# Fitting a nanobody to a BolA protein

How can a binder grip a surface where greasy side chains lie among polar and charged ones? Covering hydrocarbon is favorable, but a polar group stripped of its water needs a new partner. That is the problem posed by this site on a BolA family transcriptional regulator from a Rickettsiales bacterium.

Target sequence: MLEKKRIEEILNISFAPSFLQVIDNSKDHEGHVGVKGNHGETHFYIKMNSDLFKQLNKVQMHQKVYTVLKEEFDRGLHAVQLDLN

Starting nanobody: QVQLQESGGGLVQAGGSLRLSCAASGRTDSLYSMGWFRQAPGKEREFVAAINLSSGTTNYADSVKGRFTISRDNAKNTVYLQMNSLKPEDTAVYYCAAAEFEGGTDPKIYWGQGTQVTVSS

All structures and binding outcomes here are a model's predictions, not measurements. Each mutant is made from the running best and compared with it. Target residues are always labelled as such; the others belong to the nanobody, whose binding loops are CDR1, CDR2 and CDR3.

## CDR1 beside the target backbone

Does proline in place of Ser33 make a better or a worse binder? A worse one, by prediction. Serine hydrogen-bonds to the backbone of target Ile13, and proline has no donor to do so. The mutant cannot be placed reliably on the target, however, so that explanation is tentative.

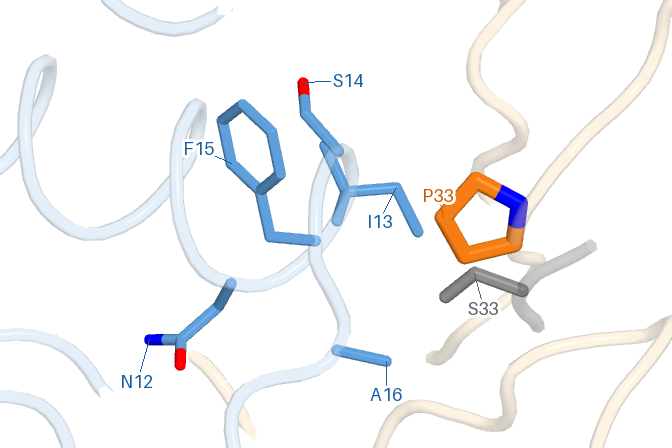
Proline in place of Ser33 near target Ile13 and Ser14, with the old side chain gray, the new one orange and target residues blue. These views use one predicted model apiece and draw its polar contacts as dashes; the discussion ignores those that don't recur across predictions.

## CDR2 and CDR3

Would alanine in place of Asn52, leucine in place of Gly104 and phenylalanine in place of Pro107 make the binder better? Probably, yes, and this mutant becomes the running best. In CDR3, Leu104 lies against target Gln60 and Lys64, while Gly103 takes over the backbone hydrogen bond to that lysine. Phe107 keeps target Val68 and trades target Thr67 for Ser14. Position 52 in CDR2 only grazes the target either way. The added packing may outweigh a lost salt bridge between Arg45 and target Glu9, but no single mutation can be credited.

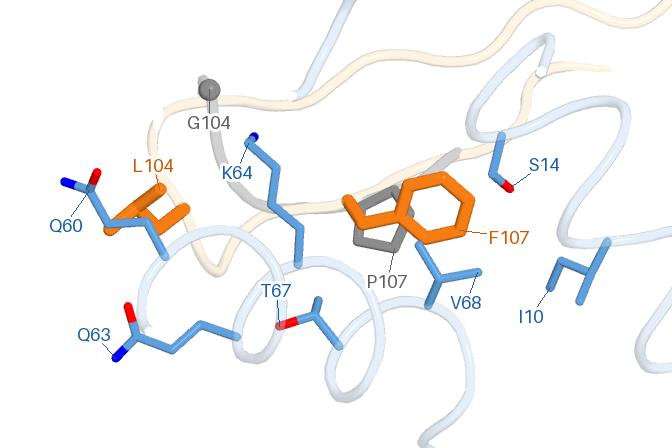
Phenylalanine in place of Pro107 and leucine in place of Gly104, with target Ser14, Gln60, Lys64 and Val68.

Are isoleucine in place of Thr57 and proline in place of Phe107 likely to make the binder stickier? No, it is predicted to be far less sticky. Ile57 still touches target Ser18 but lacks the hydroxyl that bonds to target Asp51, leaving hydrocarbon against a carboxylate. Pro107 gives up target Ser14 and returns to target Thr67. Either change could be costly.

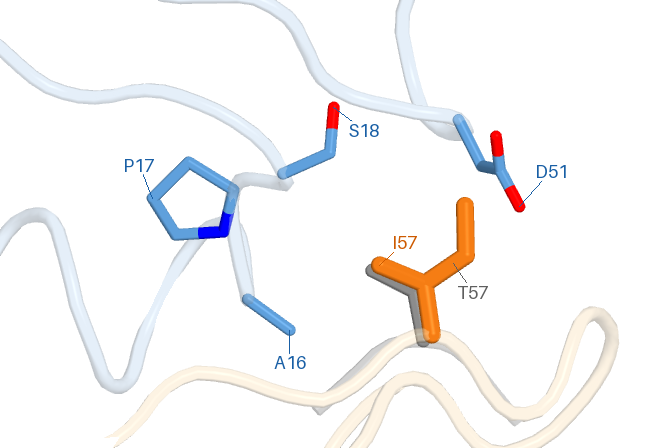
Isoleucine in place of Thr57, with target Ser18 and Asp51.

## Around target Ile13, Phe15 and Leu52

Should leucine in place of Tyr32, paired with tyrosine in place of Phe101, be avoided? Yes, predicted binding drops. Tyr32 bonds to the backbone of target Ser14 and rests on target Phe15 and Leu52, whereas leucine merely brushes the last of these. Tyr101 keeps target Phe15 and Val68 but loses target Leu52 and Lys64. Its hydroxyl may suit this greasy patch poorly, though the two effects cannot be separated.

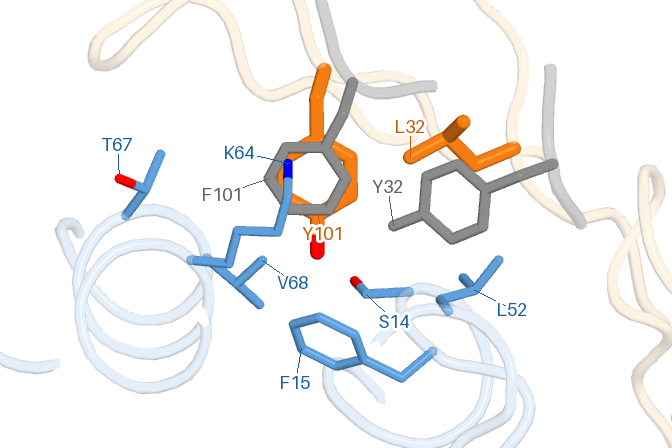
Tyrosine in place of Phe101 and leucine in place of Tyr32, with target Phe15, Leu52 and Val68.

Should you expect isoleucine in place of Ser33 to boost binding? No, expect little change, so serine stays. The hydrogen bond to the backbone of target Ile13 gives way to nonpolar contact with target Ile13 and Ala16. Elsewhere, Arg45 regains its salt bridge while Ser55 loses its bond to target Asp51. The gains and losses seem to cancel.

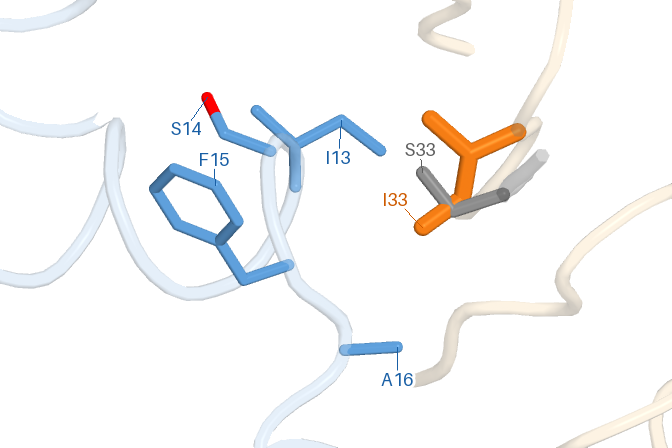
Isoleucine in place of Ser33, with target Ile13 and Ala16.

## CDR3 near target Lys64

Does tyrosine in place of Gly103 give a better or a worse binder? The prediction is a worse binder. The backbone hydrogen bond to target Lys64 disappears, and the ring finds no lasting partner. Phe101 also loses target Leu52, and Leu104 loses target Gln60, suggesting that the new side chain disturbs the loop.

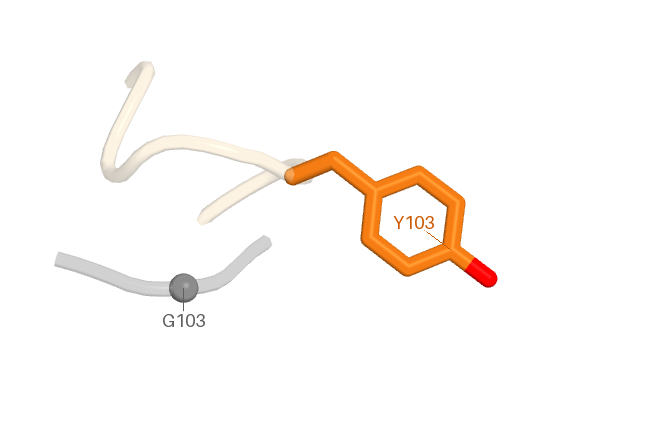
Tyrosine in place of Gly103, with the old binder laid onto the new pose and no target residue near enough to draw.

Would aspartate in place of Gly103 and isoleucine in place of Phe107 improve the binder? Probably not; it looks far worse. Like tyrosine, Asp103 forfeits the bond to target Lys64 without a steady replacement. Ile107 holds target Val68 but not Ser14, and Phe101 slips off target Phe15. A disturbed loop and reduced packing may compound each other.

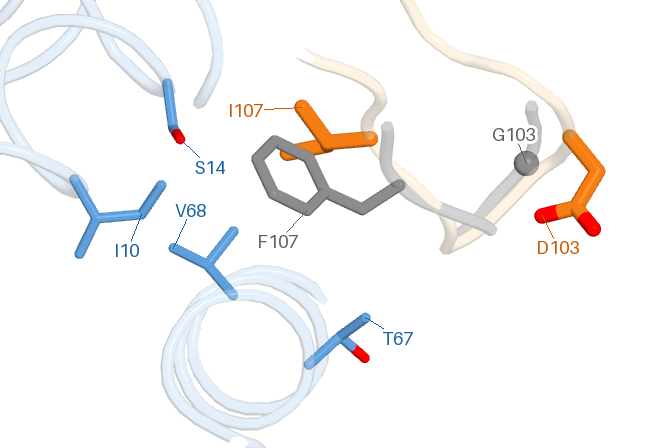
Isoleucine in place of Phe107 and aspartate in place of Gly103, with target Ser14 and Val68.

## Beside target Asp51 and Leu52

Is aspartate in place of Tyr32 likely to make the binder stickier? Yes, it is predicted to be stickier, and it becomes the running best. The local contacts do not explain this, since aspartate keeps only target Leu52 and sheds the ring's other interactions. Leu104 and Thr105 both gain contact with target Gln63, so the smaller residue may let the nanobody settle differently.

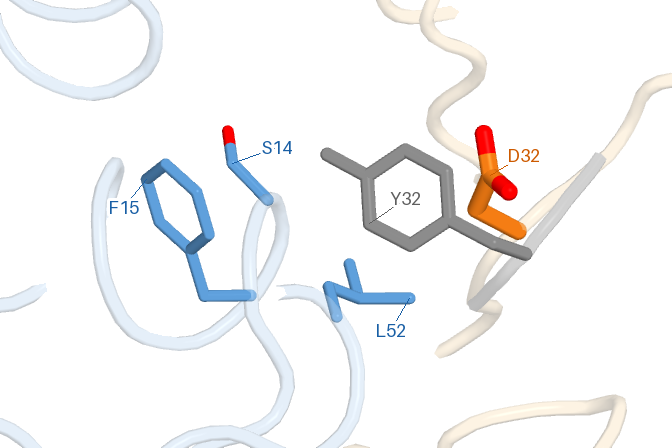
Aspartate in place of Tyr32, with target Ser14, Phe15 and Leu52.

Should aspartate in place of Ser55, together with valine in place of Ile109, be avoided? Yes, modelled binding falls. Serine hydrogen-bonds to target Asp51, whereas aspartate brings a second negative charge close to it. In CDR3, Ile109 rests on target Ile10, which the shorter valine hardly reaches. Repulsion and looser packing are both plausible causes.

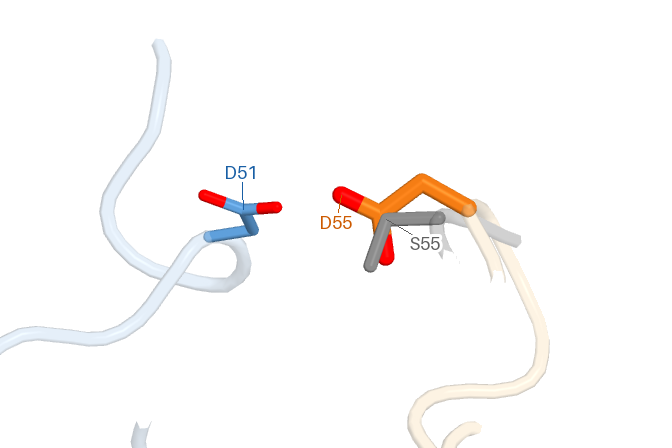
Aspartate in place of Ser55, with target Asp51.

## The CDR3 side chains and neighboring loops

Should you expect a boost from alanine in place of Ser33 and valine in place of Phe107? No, expect about the same binding, and neither is kept. Alanine loses the hydrogen bond to target Ile13 and makes only glancing contacts. Phe107 here touches target Ile10 and Val68, while valine meets target Ser14, Phe15, Lys64 and Val68. New backbone bonds from Leu104 to target Lys64 and from Thr105 to target Thr67 may help offset the losses.

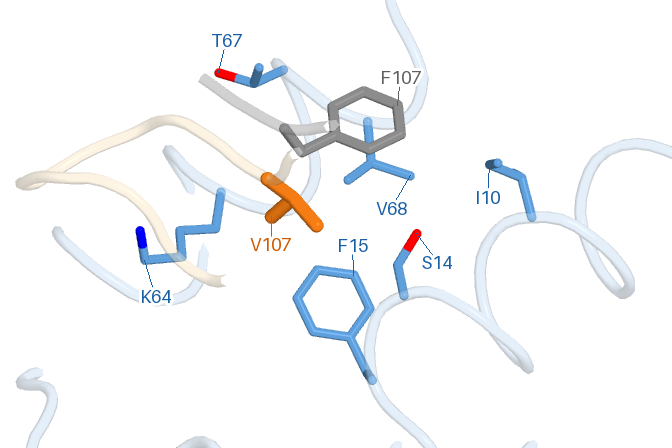
Valine in place of Phe107, with target Ile10, Ser14, Phe15 and Val68.

Do lysine in place of Ser55 and arginine in place of Leu104 make a better or a worse binder? Neither; it is predicted to stay comparable, and the running best stands. Lysine touches target Leu52 instead of pairing with target Asp51. Arginine gives up leucine's packing along target Gln60, Gln63 and Lys64 and just skims target Thr67. A new salt bridge between Glu102 and target Lys64 may compensate.

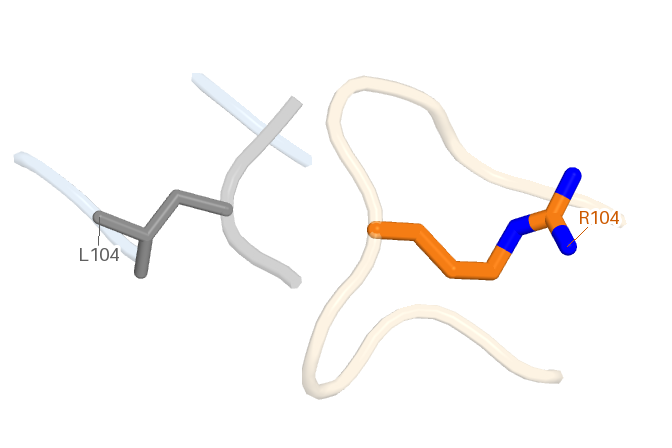
Arginine in place of Leu104, with the old binder laid onto the new pose and no target residue near enough to draw.

## CDR2 beside target Pro17

Would tryptophan in place of Asn59 and isoleucine in place of Leu104 make the binder better? Probably not; it looks worse. Asn59 touches target Ala16 and bonds to the backbone of target Pro17. Tryptophan instead bonds to target Asn12 and spreads across target Pro17 through Leu20. Ile104 retains leucine's packing and adds target Leu56, but loses a backbone bond to target Thr67.

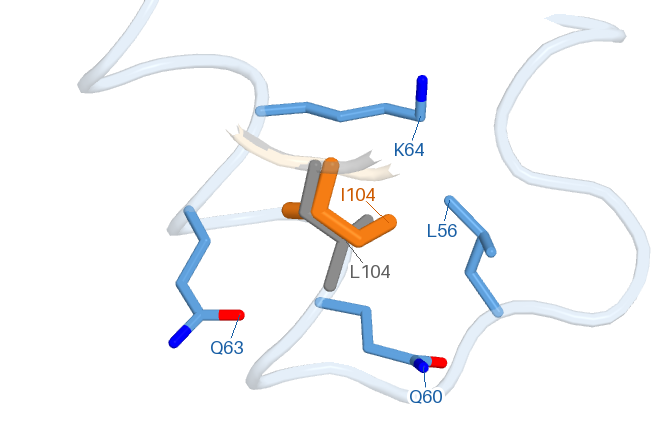
Isoleucine in place of Leu104, with target Leu56, Gln60, Gln63 and Lys64.

Is tryptophan in place of Asn59, on its own, likely to make the binder stickier? No, it is expected to be less sticky. The ring makes the same broad contacts as before, so this mutation is unfavorable even without Ile104. Perhaps a small amide bonded to the backbone of target Pro17 suits this spot better than a bulky ring does.

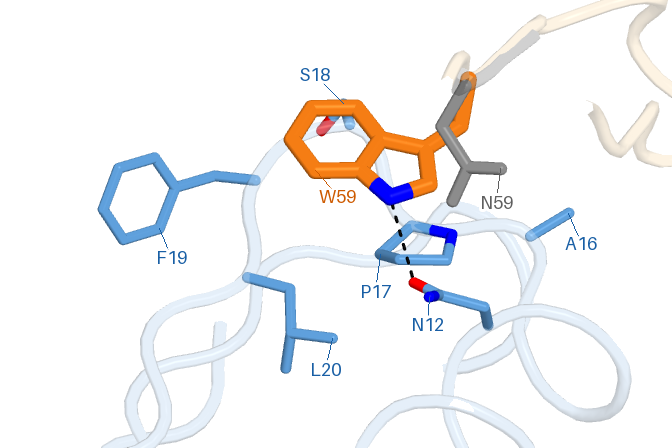
Tryptophan in place of Asn59, with target Asn12 and Ala16 through Leu20.

## Where CDR1 and CDR3 meet target Ser14

Should proline in place of Ser33, combined with valine in place of Ala99, be avoided? No, the pair boosts predicted binding and gives a new running best. Proline trades the hydrogen bond to target Ile13 for packing against target Ser14, Phe15, Ala16 and Leu52. Valine's extra methyl groups press on target Ile13 and Ser14, which alanine scarcely reaches. Proline alone fares worse in the starting design, so its effect seems to depend on Val99 or on the earlier mutations.

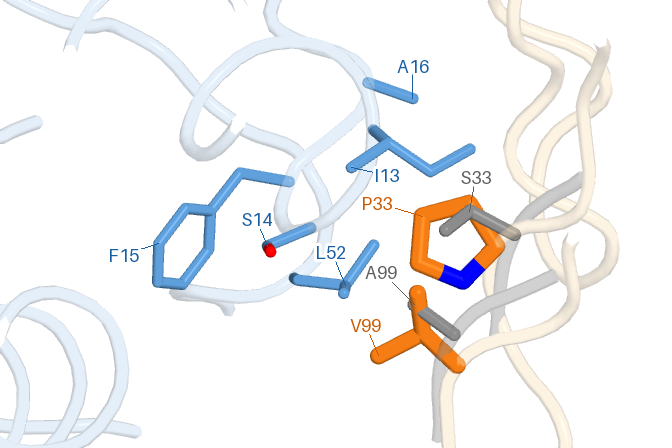
Proline in place of Ser33 and valine in place of Ala99, with target Ile13 through Ala16 and Leu52.

Should you expect alanine in place of Val99 and asparagine in place of Asp106 to boost binding? No, expect a decline. Alanine again falls short of firm contact with target Ile13 and Ser14, while position 106 only brushes target Thr67 in either form. Lost valine packing is the likelier cause, although removing a charge may also matter.

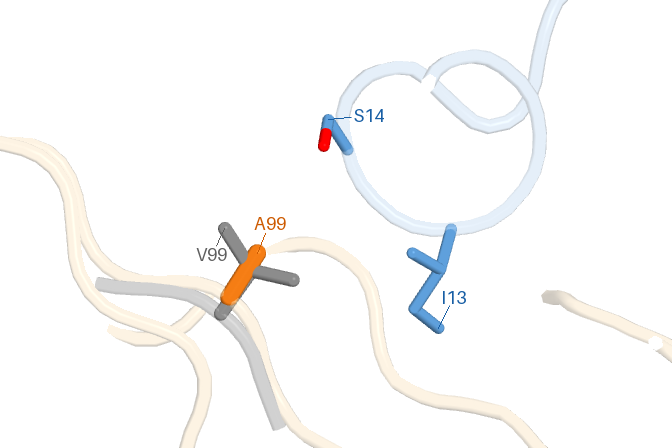
Alanine in place of Val99, with target Ile13 and Ser14.

## The middle of CDR3

Does serine in place of Gly103 make a better or a worse binder? Neither; computed binding stays comparable, and glycine is retained. In this running best, Gly103 no longer has a lasting contact with the target, and serine makes none either. Serine's small size, or the lack of a bond to lose, may explain why it fares differently from tyrosine.

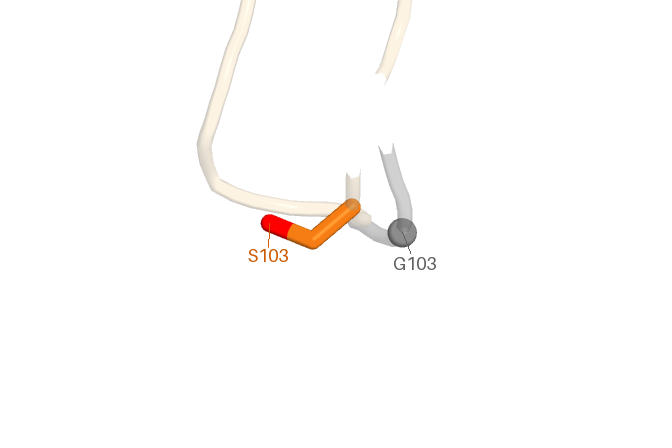
Serine in place of Gly103, with no target residue near enough to draw.

Would proline in place of Glu102 and serine in place of Gly103 make the binder better? Probably not; it looks unchanged, and neither is carried forward. Neither position holds on to the target before or after. Phe101 loses target Ser14 and Leu104 loses target Gln63, apparently at little net cost.

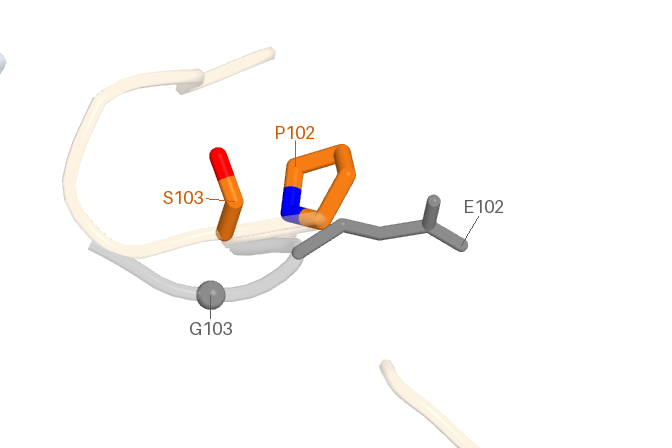
Proline in place of Glu102 and serine in place of Gly103, with no target residue near enough to draw.

## The whole interface

The best design overall carries Asp32, Pro33, Ala52, Val99, Leu104 and Phe107. It is predicted to bind far better than the starting nanobody, and its interface is modelled with confidence.

Its sequence: QVQLQESGGGLVQAGGSLRLSCAASGRTDSLDPMGWFRQAPGKEREFVAAIALSSGTTNYADSVKGRFTISRDNAKNTVYLQMNSLKPEDTAVYYCAAVEFEGLTDFKIYWGQGTQVTVSS

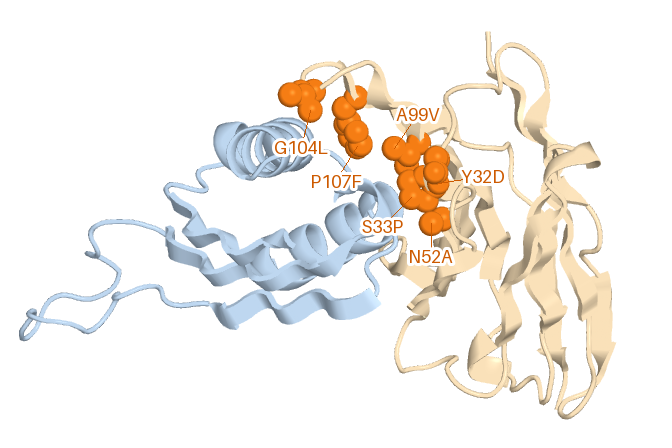
The whole final complex, with the target pale blue, the binder pale orange and side chains that differ from the start as orange spheres.

What does this target want from a binder? The predictions favor nonpolar cover over target Ile13 through Ala16, supplied by Pro33 and Val99 together with Phe37, Phe47, Ala50 and Ala97. They also favor hydrophobic CDR3 side chains: Phe101 and Phe107 span target Ser14 and Val68, and Leu104 reaches target Leu56, Gln60 and Gln63. There is some latitude, since mutants containing Val107 or Arg104 come out level.

At the polar edge, the favored design keeps small hydrogen-bonding residues, with Ser55 and Thr57 facing target Asp51 and Asn59 facing target Asn12 and Pro17. Aspartate is preferred to tyrosine at binder position 32, and glycine or serine serves at 103.

The predictions argue against bulky rings at binder positions 59 and 103, and against Pro33 as a lone change to the starting design. Less directly, because these mutations come in pairs, they discourage Asp55 or Ile57 beside target Asp51, and a return to Ala99 or Pro107.